Interviewer: The target is the heme-degrading monooxygenase HmoA from Streptomycetaceae: MVLEIAAMEIRAGAEDEFTAAYAEVRRSVLTHPGVHEIRLVRGVESTSRFMLLVEWEDVSTHEKFRQSEQFQTWRWTLAPYLAAPSQGEHYRDV

The starting antibody Fv, with heavy (HC) and light (LC) chains numbered sequentially, is: VH: DVQLQESGPSLVKPSQTLSLTCSVTGDSIDNDAWSWIRKFPGNRLEYMGYVHKYNAALYNPSLKSRISITRDTSKNQYYLDLNSVTTEDTATYYCANGEGKYWGQGTLVTVSA VL: DIVLTQSPATLSVTPGNSVSLSCRASQSVYSDLHWYQQKSHESPRLLIKAADILESGIPSRFSGSGSGTDFTLSINSVETEDFGMYFCQQLYDLVSTFGGGTKLEIK

The predicted pose of the binder on its target:
């Protein structure tokens, strides 16, 4: 199990639309084999900054997901709301 | 076997709007993102933008005030509108799916007085 | 914008020899890089997606490698049908960009 953490910077004023778009697309991500959980949290101090948290079976599962139709739908749906590209890193419990 | 075909005028006058249609067969346009790309004289390719379902669209910032990409699911078509063209907009215009697996044949549009 | 610099601009090769084409990104695009071939009077044809995945229907003499900023398209035993333009495209940034191309021509 690894945790992906990715900062998502959202264009100012697009945060509510982004959240609605995320709710639409998150359901398809959860159907992909080896996705255990997906969460999106919003900054309290920086309200246009979000953090995406995804529990993957392993890093290779995330890499396989990036080649899937679910990832293409995720990407094309959410990109219009971003202020910058987003990339995550993987972590384990200590 | 997905096929894309561009259609529209081959000659547009400066200051007018360039309007192109991409007709898609072999798949529903709801199943992918759909892009416009153009190739200038001298072989330079420029990504113009895409449209996806849920009214998601993303445009090249260099074109943002002039470009609109829309779609019509009932006709299985999507469209490019580029306003206020100049001779620098002369290019071959391609439609393509989001990952670039399927491309139209391309249509040369000349902007000339 | 992420600039993709392709080199060499022109590559002359005798059929049967092998070649490598370079694409360098101005910042990391991870593995989000595609390679295309475009022959005269044709549309671009996707060869390699995600840096190293051969597209279905593309001959196995084509291969891709690299990640981050440095990418290579390799053609083993070039055939006469392989001459034309080759472009790389990054899909990491919000707005995609293309390289300036490499012309592969007969020596």
């Amino acid at each position: 199990m690894v945790l992906e953490i990715a900062a998502m910077e959202i264009r100012a004023g697009a945060e509510d639309e982004f959240t609605a778009a995320y709710a639409e697309v998150r359901r398809s991500v959860l159907t992909h084999p080896g996705v255990h959980e997906i969460r999106l949290v919003r900054g309290v101090e920086s309200t246009s900054r979000f953090m995406l948290l995804v529990e993957w079976e392993d890093v290779s599962t995330h890499e396989k997901f990036r080649q899937s139709e679910q990832f293409q739908t995720w990407r094309w749906t959410l990109a219009p709301y971003l202020a910058a590209p987003s990339q995550g890193e993987h972590y384990r419990d200590v | 076997d997905v096929q894309l075909q561009e259609s529209g005028p081959s000659l547009v006058k400066p200051s007018q709007t360039l309007s192109l249609t991409c007709s898609v067969t072999g798949d529903s346009i709801d199943n992918d993102a759909w892009s416009w790309i153009r190739k200038f004289p001298g072989n330079r390719l420029e990504y113009m933008g895409y449209v996806h379902k849920y009214n998601a669209a993303l445009y090249n910032p260099s074109l943002k005030s002039r470009i609109s990409i829309t779609r019509d699911t009932s006709k299985n078509q999507y469209y490019l509108d580029l306003n206020s063209v100049t001779t620098e907009d002369t290019a071959t215009y391609y439609c393509a799916n989001g990952e670039g697996k399927y491309w139209g044949q391309g249509t040369l549009v000349t902007v000339s007085a | 914008d992420i600039v993709l610099t392709q080199s060499p601009a022109t590559l002359s090769v005798t059929p049967g020899n092998s070649v490598s084409l370079s694409c360098r990104a101005s910042q990391s695009v991870y593995s989000d890089l595609h390679w295309y071939q475009q022959k005269s009077h044709e549309s671009p044809r996707l060869l390699i997606k995600a840096a190293d995945i051969l597209e279905s229907g593309i001959p196995s003499r084509f291969s891709g490698s690299g990640s981050g900023t440095d990418f290579t398209l390799s053609i083993n035993s070039v055939e006469t049908e392989d001459f034309g333009m080759y472009f790389c495209q990054q899909l990491y940034d919000l707005v995609s960009t293309f390289g300036g191309g490499t012309k592969l021509e007969i020596k």

How does it sit?

Designer: HC Ala33, Tyr50 and His52 gather around the target's helical Trp76, while the light chain reaches target Arg66, Gln67, Arg75 and the loop around Pro85. Every structure and binding effect here comes from computation, not experiment. From now on, residues without a chain label are the target's.

Interviewer: The first trial puts valine in place of HC Ala33, serine in place of HC Ala56 and leucine in place of LC Ile53.

Designer: The originals contact Trp76, graze Pro80 and meet Gln67, respectively. Predicted affinity falls. HC Ser56 hydrogen-bonds to Tyr81, but HC Tyr50 loses its bond to the Trp76 backbone, which may matter more.

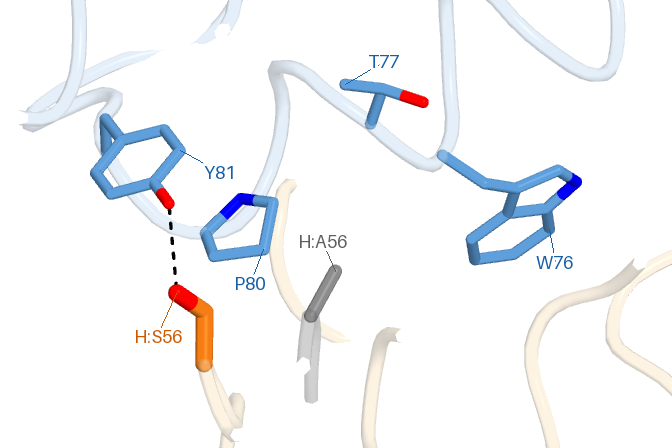
Serine in place of HC Ala56 near Pro80 and Tyr81, with old side chains gray, new ones orange and target residues blue. Throughout, dashed lines are the polar contacts of just the one model drawn; the text counts only contacts that most of the models share.

Interviewer: What about phenylalanine in place of HC Tyr50, valine in place of HC His52 and asparagine in place of LC Asp93?

Designer: Both HC residues touch Trp76, the histidine also Thr73; the aspartate brushes Pro85. The calculation disfavors this set. Phenylalanine lacks the hydroxyl for the backbone bond, the pose shifts, and LC Leu94 leaves the target loop.

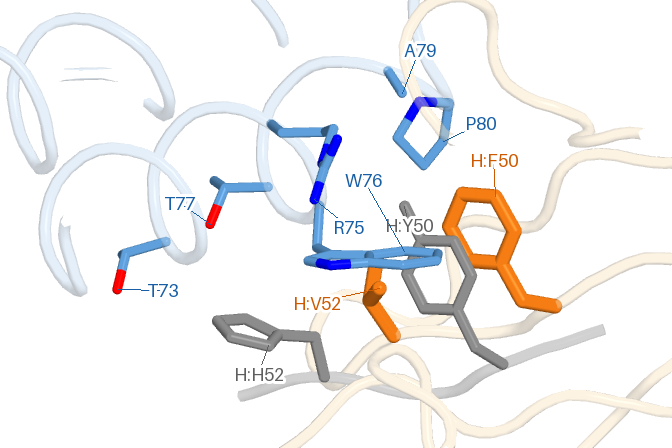
Phenylalanine and valine at HC 50 and 52, beside Thr73, Trp76 and Pro80.

Interviewer: And valine in place of HC Asp32, lysine in place of HC Tyr54 and arginine in place of LC Tyr92?

Designer: The first two skim Trp76 and Thr77; the third rests on Pro85. This is predicted to be harmless but no improvement. HC Lys54 forms a salt bridge with Glu24, perhaps offset by LC Arg92 approaching the similarly charged Arg66.

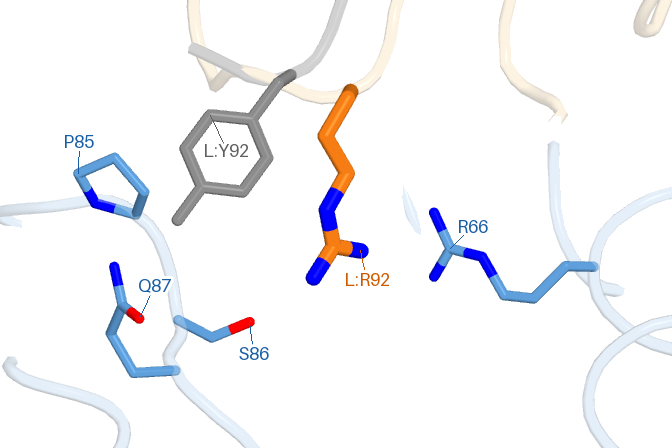
Arginine in place of LC Tyr92, with Arg66, Pro85 and Gln87.

Interviewer: Next come phenylalanine in place of HC Tyr50, isoleucine in place of HC His52 and glutamine in place of LC Tyr92.

Designer: Those positions cover Trp76, Thr73 and Pro85. Predicted affinity falls sharply. No reliable pose emerges, though the missing HC Tyr50 hydroxyl is again a suspect.

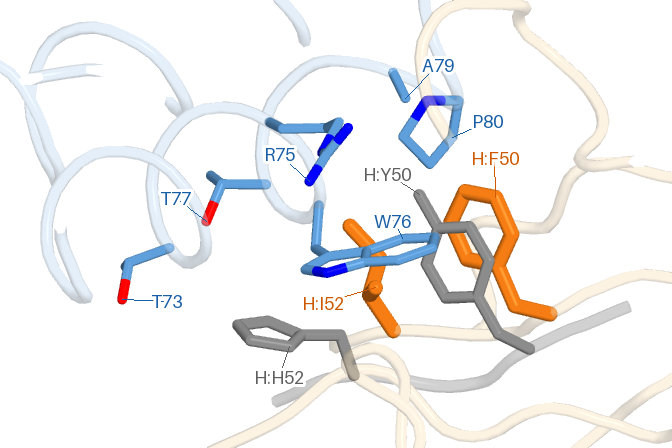
Phenylalanine and isoleucine at HC 50 and 52, around Thr73 and Trp76.

Interviewer: How about leucine in place of HC Tyr50, valine in place of HC Ala57 and arginine in place of LC Tyr92?

Designer: The tyrosines sit on Trp76 and Pro85, and the alanine grazes Pro80. The combination is strongly disfavored, leaving the pose uncertain. The same arginine was tolerated earlier, so I suspect the loss of HC Tyr50's ring and hydroxyl.

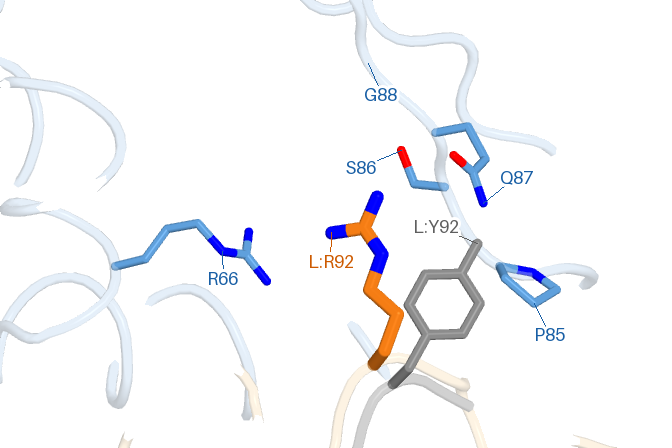
Arginine at LC 92, shown with Arg66, Pro85 and Gln87.

Interviewer: Now take arginine in place of HC Tyr54, glutamate in place of LC Tyr30 and threonine in place of LC Leu91.

Designer: HC Tyr54 hardly reaches Thr77, LC Tyr30 lies against Gln87, and LC Leu91 bonds to Arg75 through its backbone. Predicted affinity rises, so this becomes the parent sequence, the design that later trials build on and are compared with. HC Arg54 pairs with Glu24, LC Glu30 pairs with Arg66, and the backbone bond survives. Matching charges on both flanks probably helps.

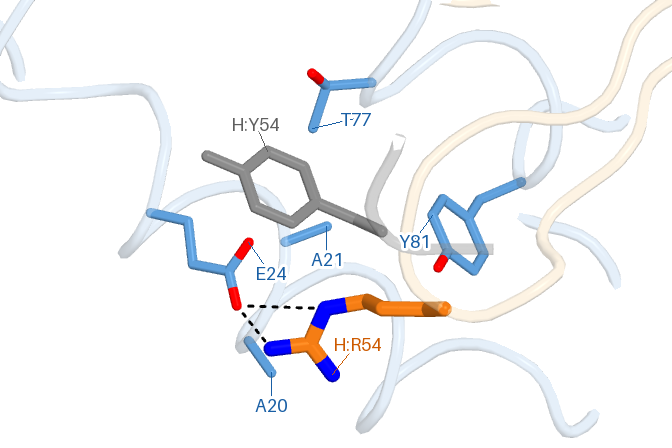
Arginine in place of HC Tyr54, near Ala20 and Glu24.

Interviewer: What follows from threonine in place of HC Ala57, alanine in place of HC Gly98 and isoleucine in place of LC Leu94?

Designer: The HC residues lightly touch Pro80 and Trp76; the leucine lies on Ala84 and Pro85. The trial is predicted to be very harmful. Yet HC Ala98 meets Trp76 and LC Ile94 adds Leu82, so the contacts don't explain it.

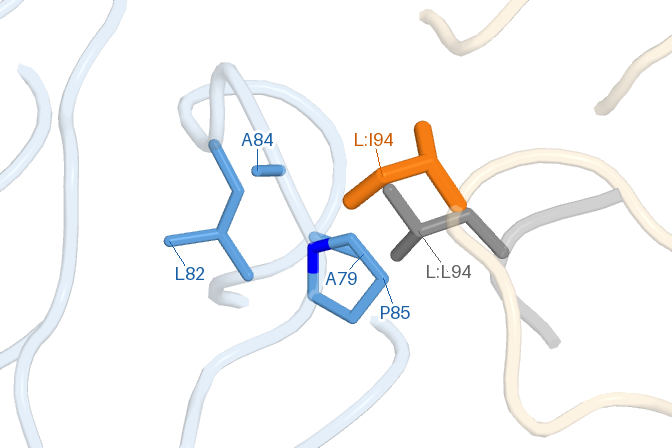
Isoleucine in place of LC Leu94, with Leu82, Ala84 and Pro85.

Interviewer: Consider tryptophan in place of HC Asp32, lysine in place of HC Ala33 and tyrosine in place of HC His52.

Designer: All three border Trp76, the aspartate only marginally. Predicted affinity drops steeply, and no dependable pose remains. Three larger side chains may overcrowd that site.

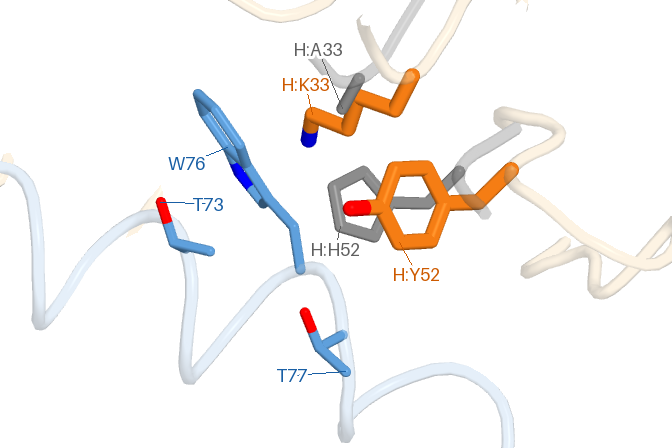
Lysine and tyrosine at HC 33 and 52, beside Trp76 and Thr77.

Interviewer: And arginine in place of HC Tyr50, glutamate in place of LC Asp32 and arginine in place of LC Leu94?

Designer: The parent residues engage Trp76 and Pro80, Arg75, and Ala84 and Pro85, respectively. The calculation strongly disfavors the change. LC Glu32 keeps the salt bridge, but HC Arg50 loses the Trp76 backbone bond, and LC Arg94 trades its packing for contacts with Ala79 and Leu82. Both arginines probably suit these nonpolar surfaces poorly.

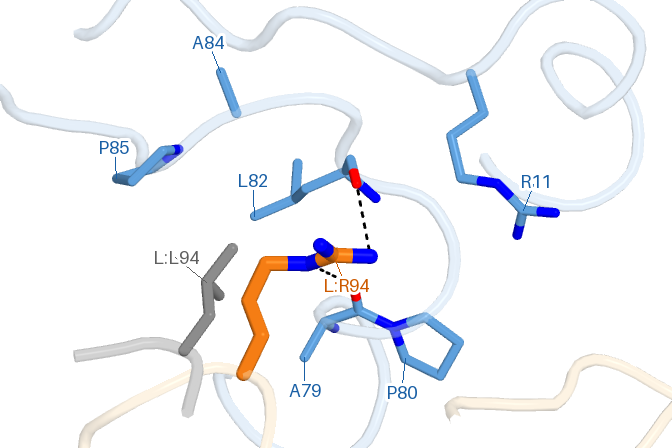
Arginine in place of LC Leu94, among Ala79, Leu82 and Pro85.

Interviewer: What about valine in place of HC Ala57, asparagine in place of LC Asp52 and histidine in place of LC Tyr92?

Designer: The alanine grazes Pro80, the aspartate has no steady partner, and the tyrosine now hydrogen-bonds to Gln87. These substitutions are predicted to be helpful and carry forward. LC Asn52 and the LC Ala50 backbone both hydrogen-bond to Gln67, a plausible source of the gain, since the other two new residues make little contact.

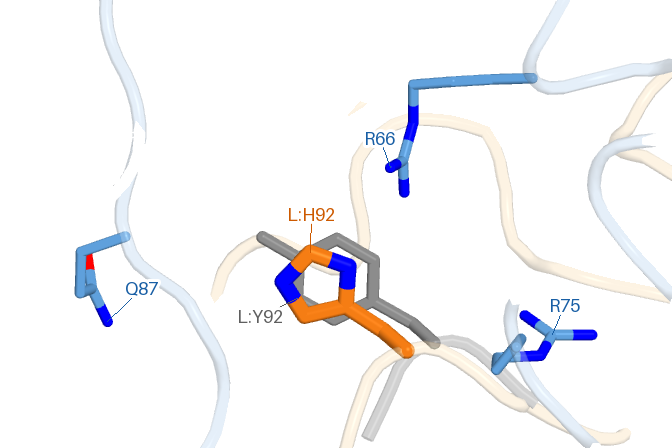
Histidine in place of LC Tyr92, with Arg66, Arg75 and Gln87.

Interviewer: Next is leucine in place of HC Ala33, threonine in place of LC Ser31 and serine in place of LC Asp93.

Designer: The alanine contacts Trp76, LC Ser31 has no lasting contact, and the aspartate brushes Pro85. Predicted affinity falls. HC Leu33 touches Trp76 while HC His52 loses it, suggesting competition for space.

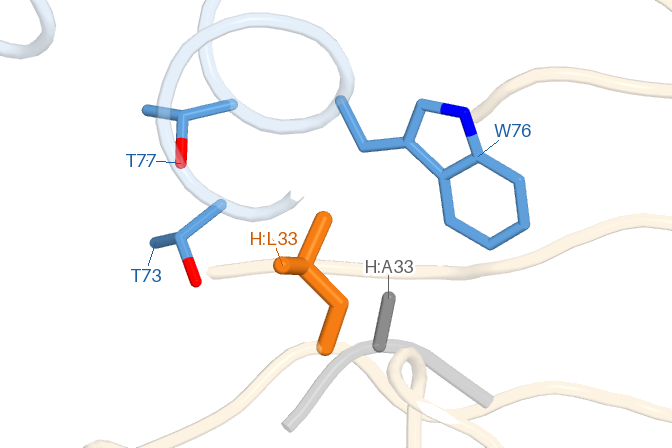
Leucine in place of HC Ala33, near Thr73 and Trp76.

Interviewer: Suppose leucine in place of HC Ala33 and serine in place of LC Asp93 come with phenylalanine in place of LC Leu94.

Designer: Besides those Trp76 and Pro85 contacts, this involves LC Leu94's hold on Leu82, Ala84 and Pro85. It is predicted to be harmful. HC His52 again loses Trp76, and the phenylalanine finds no steady contact, perhaps fitting the loop poorly.

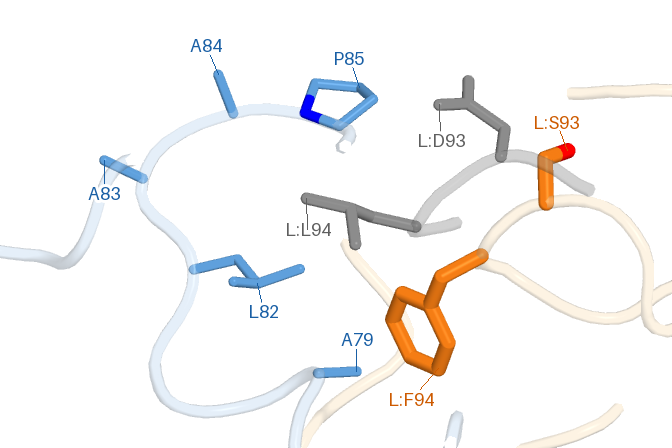
Serine and phenylalanine at LC 93 and 94, with Leu82, Ala84 and Pro85.

Interviewer: How do phenylalanine in place of HC His52, isoleucine in place of HC Arg54 and leucine in place of HC Gly98 fare?

Designer: The histidine touches Trp76 and Thr77, the arginine pairs with Glu24, and the glycine skims Trp76. They are heavily disfavored. HC Phe52 and HC Leu98 both reach Trp76, but isoleucine cannot form the Glu24 salt bridge, a likely cost.

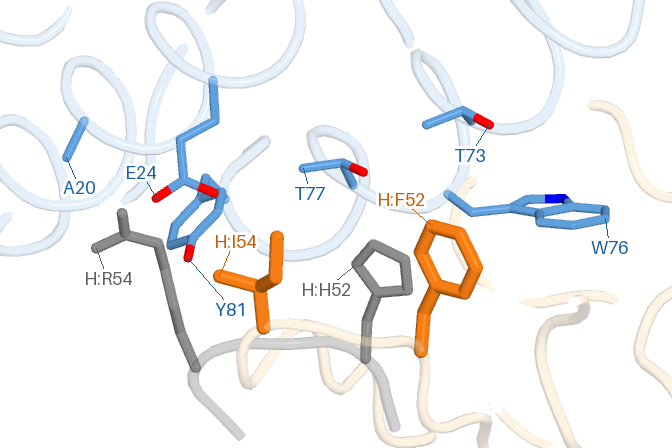
Phenylalanine and isoleucine at HC 52 and 54, with Glu24, Thr73 and Trp76.

Interviewer: And asparagine in place of HC Asp30, threonine in place of HC His52 and isoleucine in place of HC Gly98?

Designer: The aspartate has no stable partner; the others border Trp76 as before. The calculation favors this set, making it the parent sequence. HC Thr52 and HC Ile98 both lie against Trp76, and HC Arg54 adds Glu17, Ala20 and Ala21. The pair may fit the tryptophan better together, though no substitution is isolated.

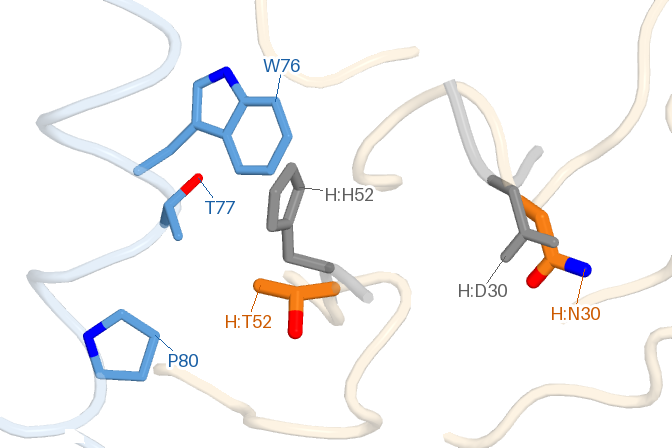
Threonine and asparagine at HC 52 and 30, shown with Trp76 and Thr77.

Interviewer: Then phenylalanine in place of HC Arg54, phenylalanine in place of HC Leu58 and alanine in place of LC Glu30?

Designer: The arginine bridges Glu17 and Glu24, the leucine covers Ala79 and Pro80, and the glutamate pairs with Arg66. Predicted affinity falls a long way. Those salt bridges vanish and HC Phe58 only grazes Pro80. HC Phe54 still meets the helix, but packing apparently cannot replace charge.

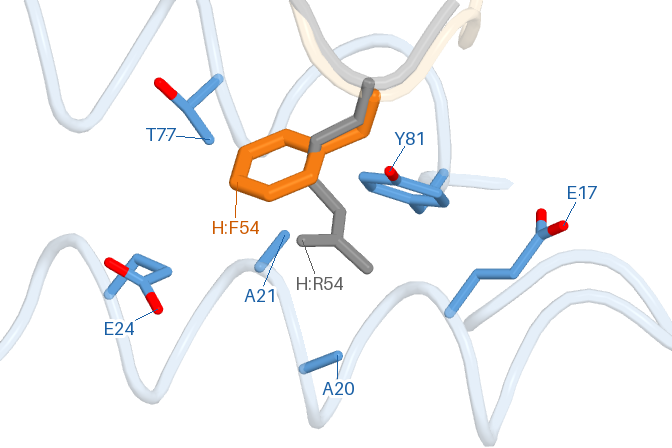
Phenylalanine in place of HC Arg54, near Glu17, Ala21 and Glu24.

Interviewer: What of valine in place of HC Ala33, asparagine in place of HC Arg54 and threonine in place of LC His92?

Designer: The originals contact Trp76, bridge both glutamates and brush Arg66, respectively. This is predicted to be very harmful. HC Asn54 manages only a hydrogen bond to Glu24, and HC Tyr50 loses its backbone bond, as it did earlier alongside HC Val33. Both losses probably count.

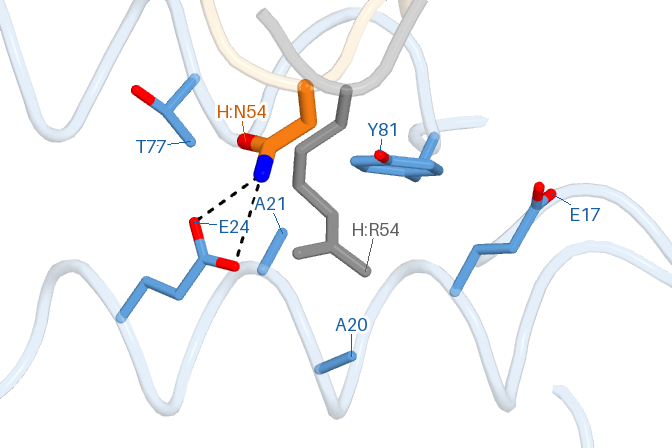
Asparagine in place of HC Arg54, with Glu17 and Glu24.

Interviewer: Which design is best overall?

Designer: The one from the fourteenth trial, with a confidently modelled interface and predicted affinity far above the start: VH: DVQLQESGPSLVKPSQTLSLTCSVTGDSINNDAWSWIRKFPGNRLEYMGYVTKRNAVLYNPSLKSRISITRDTSKNQYYLDLNSVTTEDTATYYCANIEGKYWGQGTLVTVSA VL: DIVLTQSPATLSVTPGNSVSLSCRASQSVESDLHWYQQKSHESPRLLIKAANILESGIPSRFSGSGSGTDFTLSINSVETEDFGMYFCQQTHDLVSTFGGGTKLEIK

It carries HC Asn30, Thr52, Arg54, Val57 and Ile98, plus LC Glu30, Asn52, Thr91 and His92.

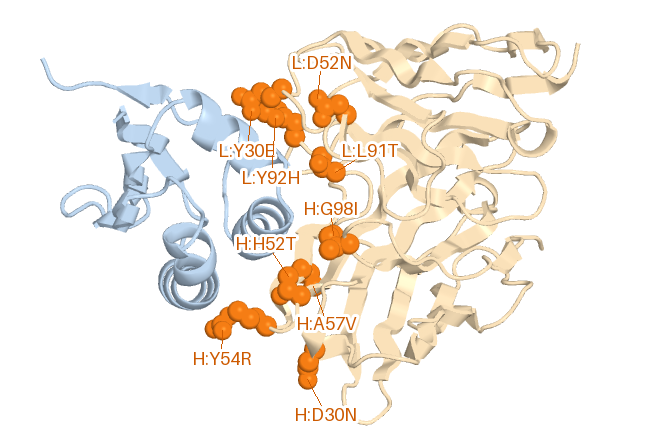
The final complex, with the target pale blue, the binder pale orange and changed side chains as orange spheres.

Interviewer: So what does this target want?

Designer: The predictions favor a close fit around Trp76: tyrosine at HC 50 for packing and the backbone bond, small alanine at HC 33, and threonine at HC 52 together with isoleucine at HC 98. On the flanks, they favor arginine at HC 54 facing Glu17 and Glu24, acidic residues at LC 30 and 32 facing Arg66 and Arg75, and asparagine at LC 52 for Gln67. Leucines at HC 58 and LC 94 suit the nonpolar stretch from Ala79 to Pro85.

They disfavor designs that replace HC Tyr50 or LC Leu94, enlarge HC Ala33, put phenylalanine or tyrosine at HC 52, or remove the charge from HC 54. Because substitutions always came in groups, each preference remains an inference.